# Swapping side chains on a minibinder for an FCD domain protein

The target is an FCD domain-containing protein from Microbacteriaceae.

Target sequence: MADSADPMAFTTEALLATTRVSLRDAATHYLAITRACVELAARRADPSEVELIRARVHRAHGGDLRMWRRIVDDAVIELAALSQSARLTREQMRLQAELSPFFALIDQDEAEQRRRLEAMDSILNAVAEADASRAGNLVADAVAHDVTWLIDHRAELEAQ

The site is mostly helical. Target I77, A81, L82 and M93 offer nonpolar surface, among the acidic E49, D74 and E78 and the basic R56, R70, R90 and R94. A 63-residue minibinder meets it with its first two helices.

Starting binder: MDPEEIDEYMSRAAEILRRYKSKGNSKSPLRTLKELVRELFEDYPEYFEDNPDIKEPFEDFLR

The two are predicted to dock like this:
């Protein structure tokens, strides 16, 4: 009943209806910081440190959505910490929290969950191989896909 | 920064730091996250004076 309306449903509708330009700007800021983190991680990280992150992400398969999202989000923070920049890591955490409601919408779709895990695995590979340019490009591709998906599915998400 | 943001940073950092505790403190993610937590303590001293329970779990990691 609308009288007891889910606050999450109202927040989602308001965000999608009022923030299309703001979503692109927030995603641009998130991309800039996260790209810097993974490019530095590729230059600075020990491959064994990357493998620890990968192992945790792989154990997320089969878990419930809330646990899966937490493991993947923490993996991005750990990856940002491999940049060895506390300032970049702090900013990445803030931007992740800002975009978390949008990531949650995407992650309700099982195919998108799978795609995000594959993208994460590819980014971890690039970092482990010290390929900063590829790591950065993969982050850019993932963010662009997420933004496009949200825009393309706006009407369906607002109907919920 | 408002208190909800500080709580969120500390909660996420605590969970990640616990996972690295058994590996020792020489790994770069552990060192970077310790630095981040030190910066939060320095930036918001009144918050942590008012909320010592939030600060206490980190004191072992930072020593």
């Amino acid at each position: 009943m609308a009288d007891s309306a889910d606050p999450m449903a109202f927040t989602t509708e308001a965000l999608l209806a009022t923030t299309r330009v703001s979503l692109r700007d927030a995603a641009t800021h998130y991309l800039a910081i996260t790209r810097a983190c993974v490019e530095l991680a590729a230059r600075r990280a020990d491959p064994s440190e990357v493998e620890l992150i990968r192992a945790r992400v792989h154990r997320a398969h089969g878990g419930d959505l809330r646990m899966w999202r937490r493991i993947v989000d923490d993996a991005v923070i750990e990856l940002a910490a491999l940049s060895q920049s506390a300032r970049l890591t702090r900013e990445q955490m803030r931007l992740q929290a800002e975009l978390s409601p949008f990531f949650a919408l995407i992650d309700q779709d099982e195919a998108e969950q799978r795609r995000r895990l594959e993208a994460m695995d590819s980014i971890l590979n690039a970092v482990a191989e010290a390929d900063a340019s590829r790591a950065g490009n993969l982050v850019a591709d993932a963010v662009a896909h997420d933004v496009t998906w949200l825009i393309d599915h706006r009407a369906e998400l607002e109907a919920q | 920064m408002d208190p909800e943001e500080i709580d969120e940073y500390m909660s996420r950092a605590a969970e990640i730091l616990r996972r690295y505790k058994s590996k020792g403190n020489s790994k770069s993610p552990l060192r970077t996250l310790k630095e981040l937590v030190r910066e939060l303590f320095e930036d918001y001293p009144e918050y942590f004076e008012d909320n010592p329970d939030i600060k206490e779990p980190f004191e072992d990691f930072l020593r």

Every structure and outcome here is a computer prediction, and none has been measured. Each mutant is built on, and compared with, the best design so far, called the reference. Swaps always name binder residues.

## S28Q + P29R

At the start of helix 2, binder S28 hydrogen-bonds to target E49 and touches Q84, while binder P29 rests on target L82. Computed binding goes up, and this mutant becomes the reference.

Q28 reaches the backbone of target R44 and D46 with hydrogen bonds. R29 forms salt bridges with target E49 and E78 and, unlike proline, has a backbone NH to offer E49. Either swap could be responsible.

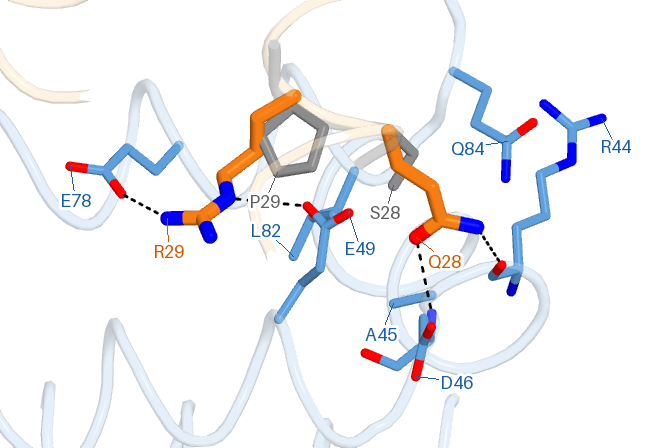
S28Q + P29R near target R44, D46, E49 and E78, with old side chains gray, new ones orange and target residues blue. Each close-up shows one of several predicted models, with close polar atoms joined by dashes; the text follows the consensus of the predictions, so the two can differ.

## K27N

Binder K27 hydrogen-bonds to target E49 through its backbone. The swap is predicted to be beneficial and is carried forward.

N27 bonds to E49 through its side chain, which may help anchor the start of the helix. Contacts also shift elsewhere, so the cause is uncertain.

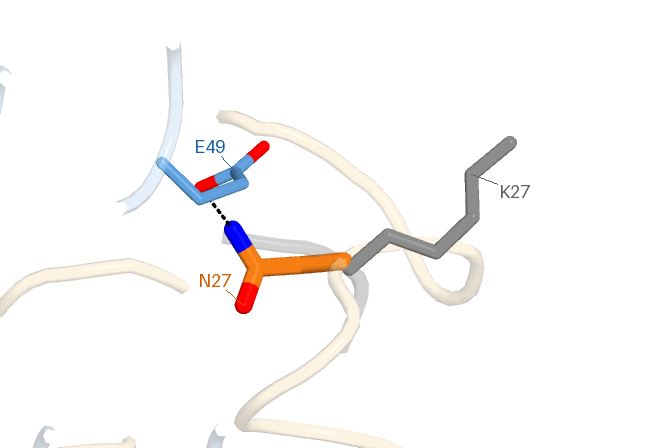
K27N beside target E49.

## V37I

Binder V37, in helix 2, has no steady contact with the target. The change is predicted to be neutral, and the reference stands.

I37 makes no steady contact either, so its extra carbon probably has nothing to add.

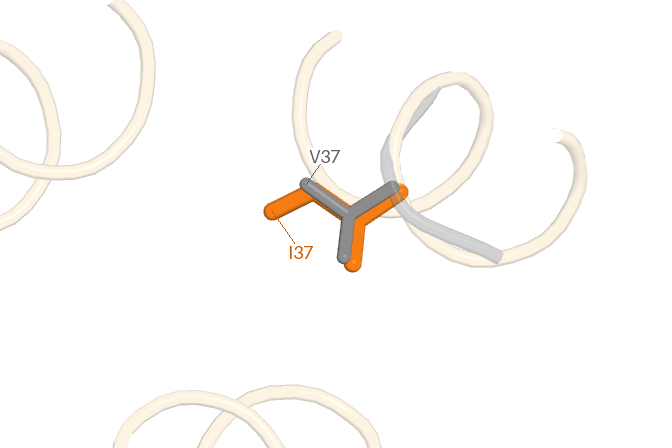
V37I, with no target residue near enough to draw.

## D43E

Binder D43, late in helix 2, forms a salt bridge with target R90. Computed binding hardly moves, so aspartate stays.

Glutamate makes the same bridge, suggesting that the flexible arginine accommodates either length.

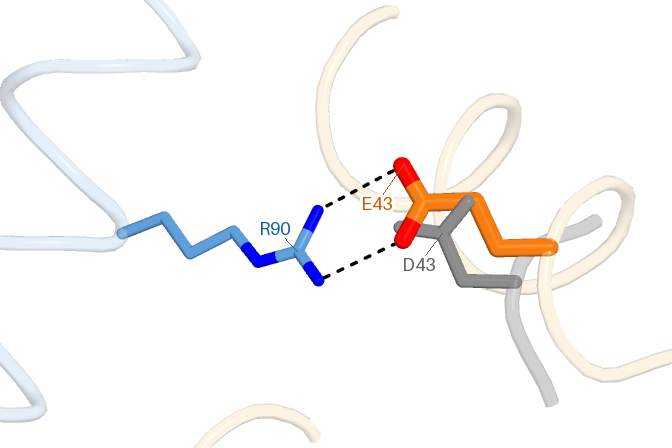
D43E beside target R90.

## M1S + I16L

Binder M1 has no steady target contact, and I16, in helix 1, only grazes target I77. Computed binding goes down, and the pair is dropped.

L16 packs on target D74 and I77, while S1 stays out of contact. Binder R12 trades its bridge with target D74 for one with D73 and leaves M93. That rearrangement may be the cost, but neither swap is isolated.

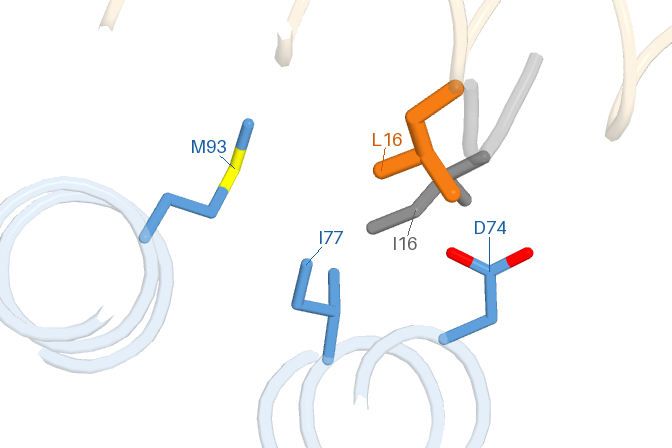
I16L near target D74, I77 and M93, with the old binder laid onto the new pose.

## E8Y + Y9V + I16L + P57Y

In helix 1, binder E8 brushes target R70, Y9 lies on target R90, M93 and R94, and I16 grazes target I77. Binder P57, in helix 4, has no steady contact. The combination is predicted to be beneficial and becomes the reference.

Y8 packs on target Q96 and A97 and hydrogen-bonds to Q96. V9 keeps only target M93, L16 covers target D74, I77 and E78, and Y57 stays off the interface. Binder M1 and E5 now engage target R94, while N27 loses its bond to target E49. Better packing along helix 1 is a plausible reason, though no swap can take sole credit. I16L has now appeared in both a loss and a gain.

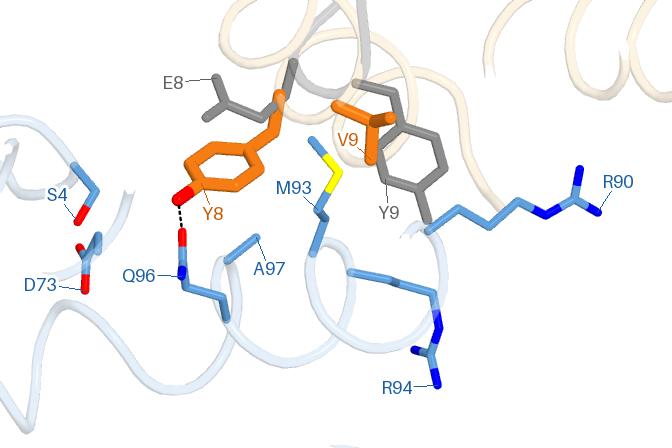
E8Y + Y9V near target R90, M93, R94, Q96 and A97.

## E5D + R12Y + A13S + L33Q

Binder E5 and R12 form salt bridges with target R94 and D74, respectively, and R12 also packs on target R70 and I77. Binder A13 and L33 lightly touch target M93 and T89. Computed binding falls sharply, and the reference stands.

The mutant has no reliable pose from which to read contacts. Losing the charge at 12, or making two nonpolar positions polar, could be to blame.

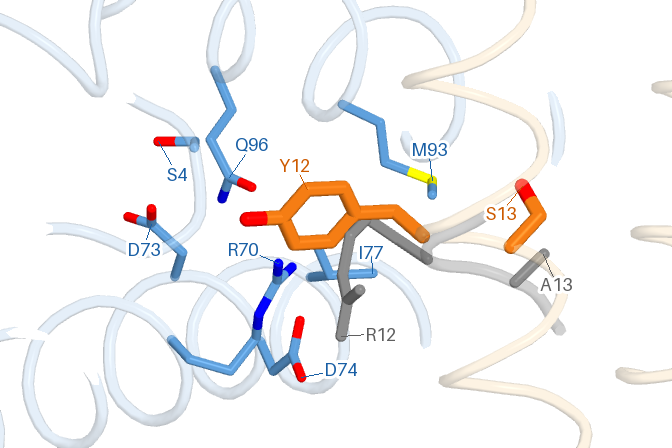
R12Y + A13S near target D74, I77 and M93, laid onto the reference pose.

## E5V + L16R + E35W + E39L

Binder E5 pairs with target R94, and L16 covers target D74, I77 and E78. In helix 2, binder E35 touches target A86 and E39 bridges target R87 and R90. The set is predicted to be strongly deleterious and is discarded.

No convincing complex emerges. The swaps strip away acids that face target arginines and put a charge beside target I77, either of which might be costly.

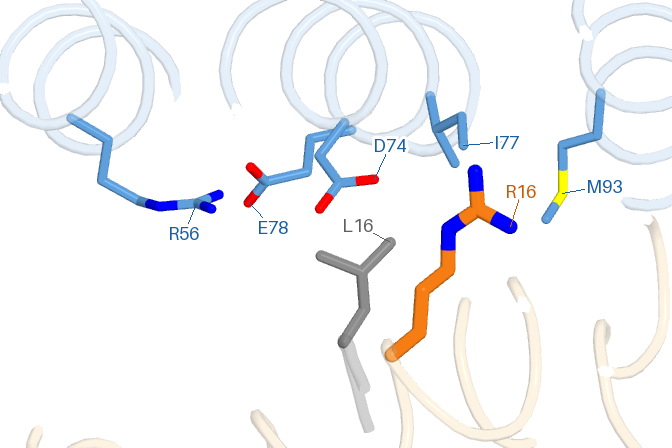
L16R near target D74, I77 and E78, laid onto the reference pose.

## A13P + L36E

Binder A13 skims target M93, and L36, in helix 2, packs on target T89 and R90. Computed binding drops steeply, so neither swap is kept.

The binder's placement becomes uncertain. Proline may disrupt helix 1, and glutamate may be hard to bury where leucine sits.

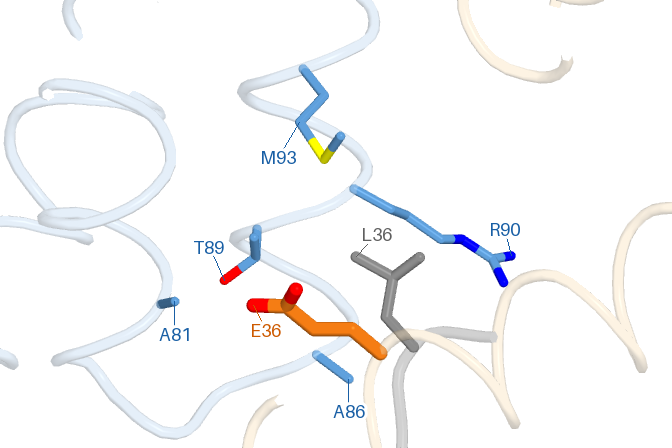
L36E near target T89, R90 and M93, laid onto the reference pose.

## L16R + L40Q

Binder L16 lies across target D74, I77 and E78, and L40 rests on target R90. The pair is predicted to be highly deleterious and is set aside.

R16 gains a salt bridge to target D74 but leaves I77. Q40 hydrogen-bonds to target R90, while binder E39 loses its bridges to target R87 and R90. The new polar contacts apparently do not repay what is lost.

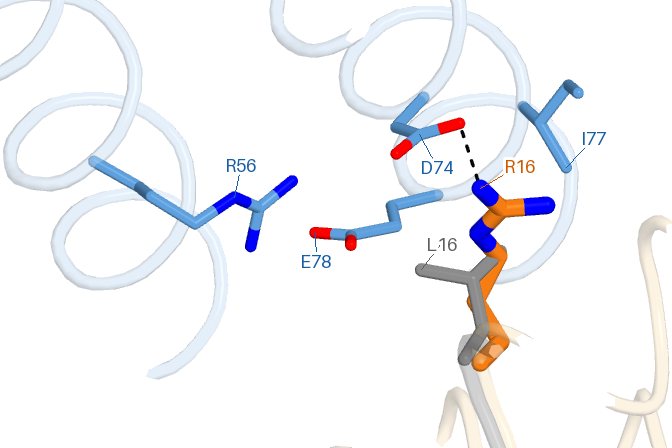
L16R near target R56, D74, I77 and E78.

## L36T + D43K

Binder L36 packs on target T89 and R90, and D43 pairs with that same arginine. The predicted effect is neutral, leaving the reference unchanged.

T36 keeps leucine's packing partners. K43 lies against target R90 despite their like charges, so the salt bridge at 43 seems dispensable, at least alongside T36.

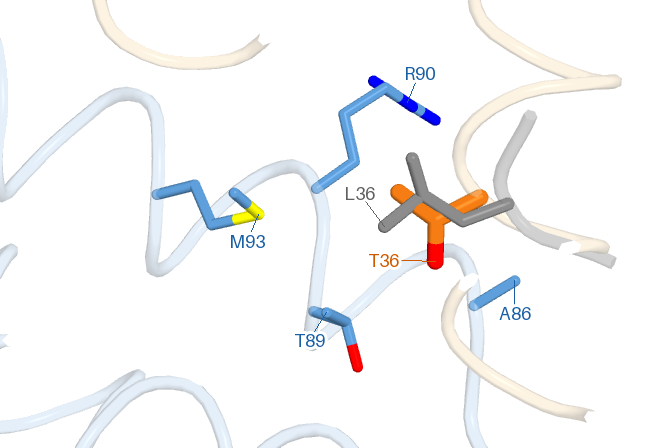
L36T near target A86, T89, R90 and M93.

## D43P

Binder D43 is still bridging target R90. With this swap computed binding goes far down, and aspartate is retained.

P43 makes no steady contact, binder E39 loses its bridges to target R87 and R90, and binder L36 leaves target T89. Since glutamate and lysine are tolerated here, a distortion of helix 2 by proline is a likelier cause than the missing charge.

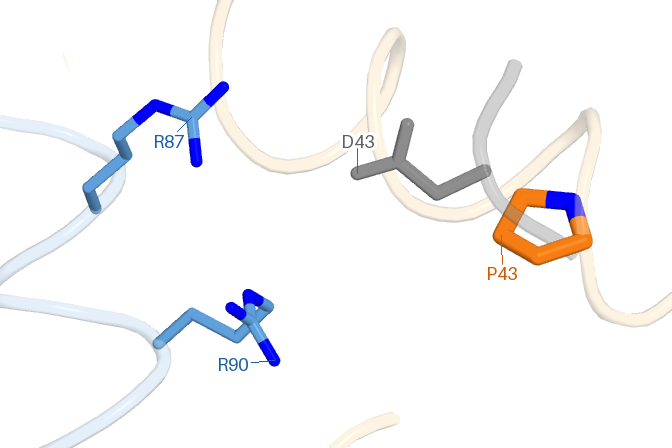
D43P near target R87 and R90.

## Y8W

Binder Y8 packs on target Q96 and A97 and hydrogen-bonds to Q96. Computed binding stays about level, and tyrosine remains.

W8 gives up the hydrogen bond but extends to target I77 and M93. The wider packing may offset that loss.

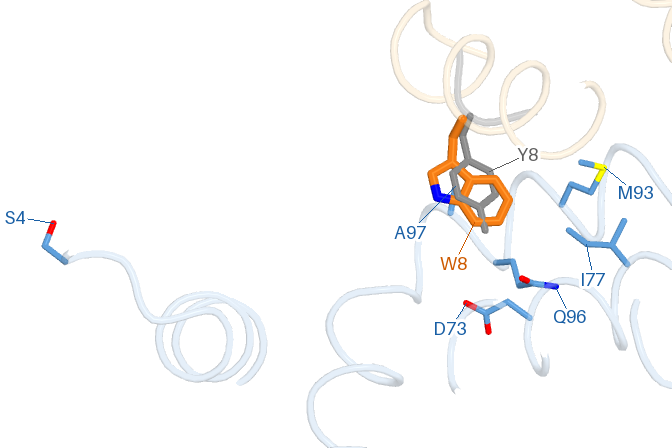
Y8W near target I77, M93, Q96 and A97.

## R19E + L36Y

Binder R19, in helix 1, lies against the like-charged target R56, and L36 sits on target T89 and R90. These swaps are predicted to be severely deleterious and are not kept.

No dependable pose is found. Glutamate might seem a good partner for target R56, but target D74 and E78 are also nearby and could repel it. Alternatively, tyrosine may be too bulky at 36.

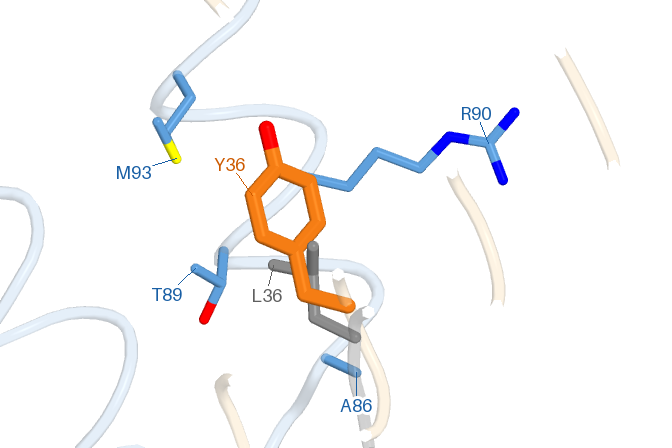
L36Y near target A86, T89, R90 and M93.

## Q28M + Y44L

Binder Q28 hydrogen-bonds to the backbone of target R44 and D46, while binder Y44, in a loop, just reaches target R90. Computed binding declines, and the reference holds.

M28 packs in much the same place but cannot make glutamine's hydrogen bonds. L44 has no steady contact, and binder E39 loses its bridge to target R90. Either loss could account for the decline.

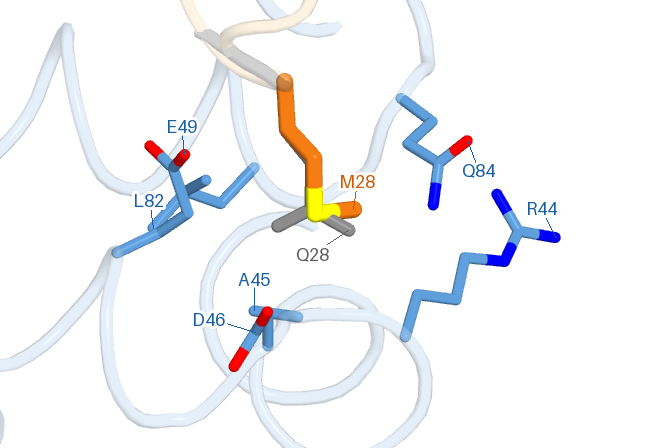
Q28M near target R44, A45, D46 and E49.

## M1R + E5Q

Binder M1 and E5 both touch target R94, E5 through a salt bridge. The pair is predicted to be deleterious and is left behind.

R1 has no steady contact, and Q5 touches the arginine without an opposing charge. Making this end of the binder more positive probably suits target R94 poorly.

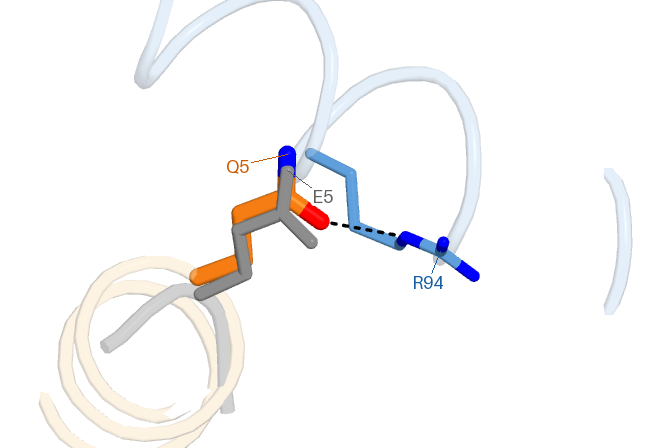
E5Q beside target R94.

## R12I + T32I + E35Q + D43E

Binder R12 bridges target D74, and T32, in helix 2, hydrogen-bonds to the backbone of target A81. Binder E35 touches target A86, and D43 bridges target R90. Computed binding plunges, so the reference stays.

There is no trustworthy pose. D43E is neutral alone, which points toward the other swaps, particularly the isoleucines that cannot make the polar bonds of R12 and T32.

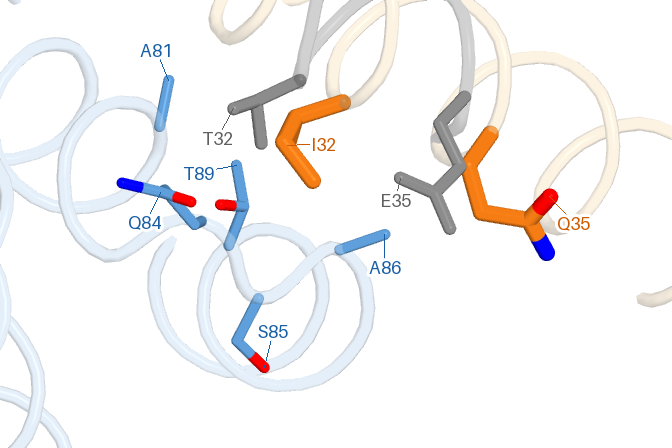
T32I + E35Q near target A81, Q84 and A86.

## N27K + R29A

Binder N27 now only packs on target E49. Binder R29 bridges target E49 and E78 and touches L52, I53, A81 and L82. Computed binding goes up, making this the reference.

The restored K27 and the new A29 both hydrogen-bond to target E49 through their backbones, and binder L33 gains contact with target A81. The lost salt bridges evidently are not essential. A small, helix-favoring alanine may let helix 2 settle better, though the contacts do not clearly explain the gain.

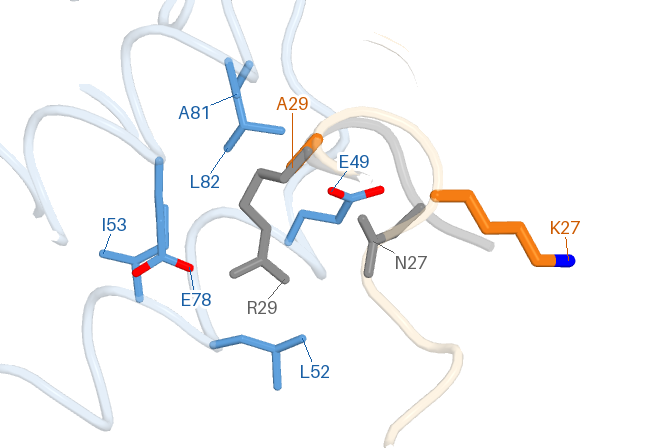
N27K + R29A near target E49, L52, E78 and L82.

## R12W + L36H

Binder R12 pairs with target D74 and packs on R70 and I77, while binder L36 covers target T89 and R90. The predicted effect is strongly deleterious, and both swaps are dropped.

The complex has no well-defined pose. Tryptophan removes a charge and histidine puts a polar ring into a packed position, but their effects cannot be separated.

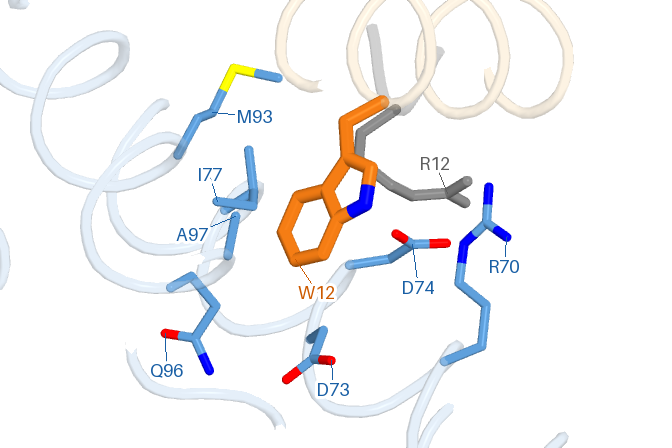
R12W near target R70, D74, I77 and M93, among its neighbors.

## The final design

The best design is the N27K + R29A mutant. It differs from the start by E8Y + Y9V + I16L + S28Q + P29A + P57Y, with a confidently modelled interface and much higher computed binding.

Final binder: MDPEEIDYVMSRAAELLRRYKSKGNSKQALRTLKELVRELFEDYPEYFEDNPDIKEYFEDFLR

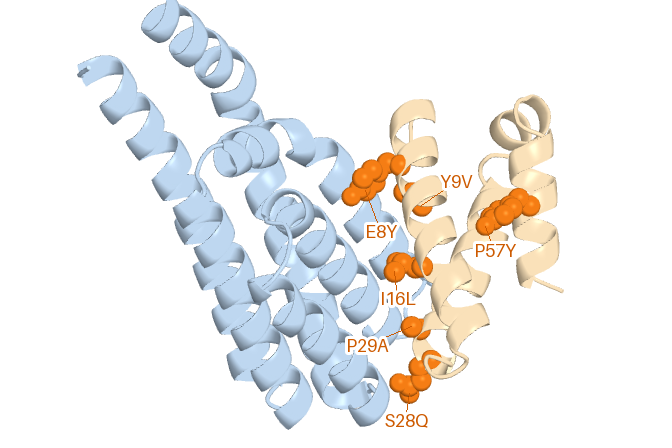
The final complex, with the target pale blue, the binder pale orange and side chains that differ from the start as orange spheres.

## What this target wants

Along binder helix 1, the predictions favor an acid at 5 for target R94, tyrosine or tryptophan at 8 against target Q96 and A97, and nonpolar residues at 9 and 16 over target M93 and I77. They also favor keeping arginines at 12 and 19, facing target D74 and E78.

At the start of helix 2, they favor backbone NH groups directed at target E49, glutamine at 28 for the target backbone at R44 and D46, and alanine at 29. Further along, the favored pattern is threonine at 32 by target A81, leucine or threonine at 36, leucine at 40, and glutamate at 39 for target R87 and R90. Position 43 accepts either charge.

The predictions argue against proline within these helices, arginine at 16, uncharged replacements at 12, and rings or an acid at 36. Apart from D43P, these warnings come from combined swaps, so each remains an inference.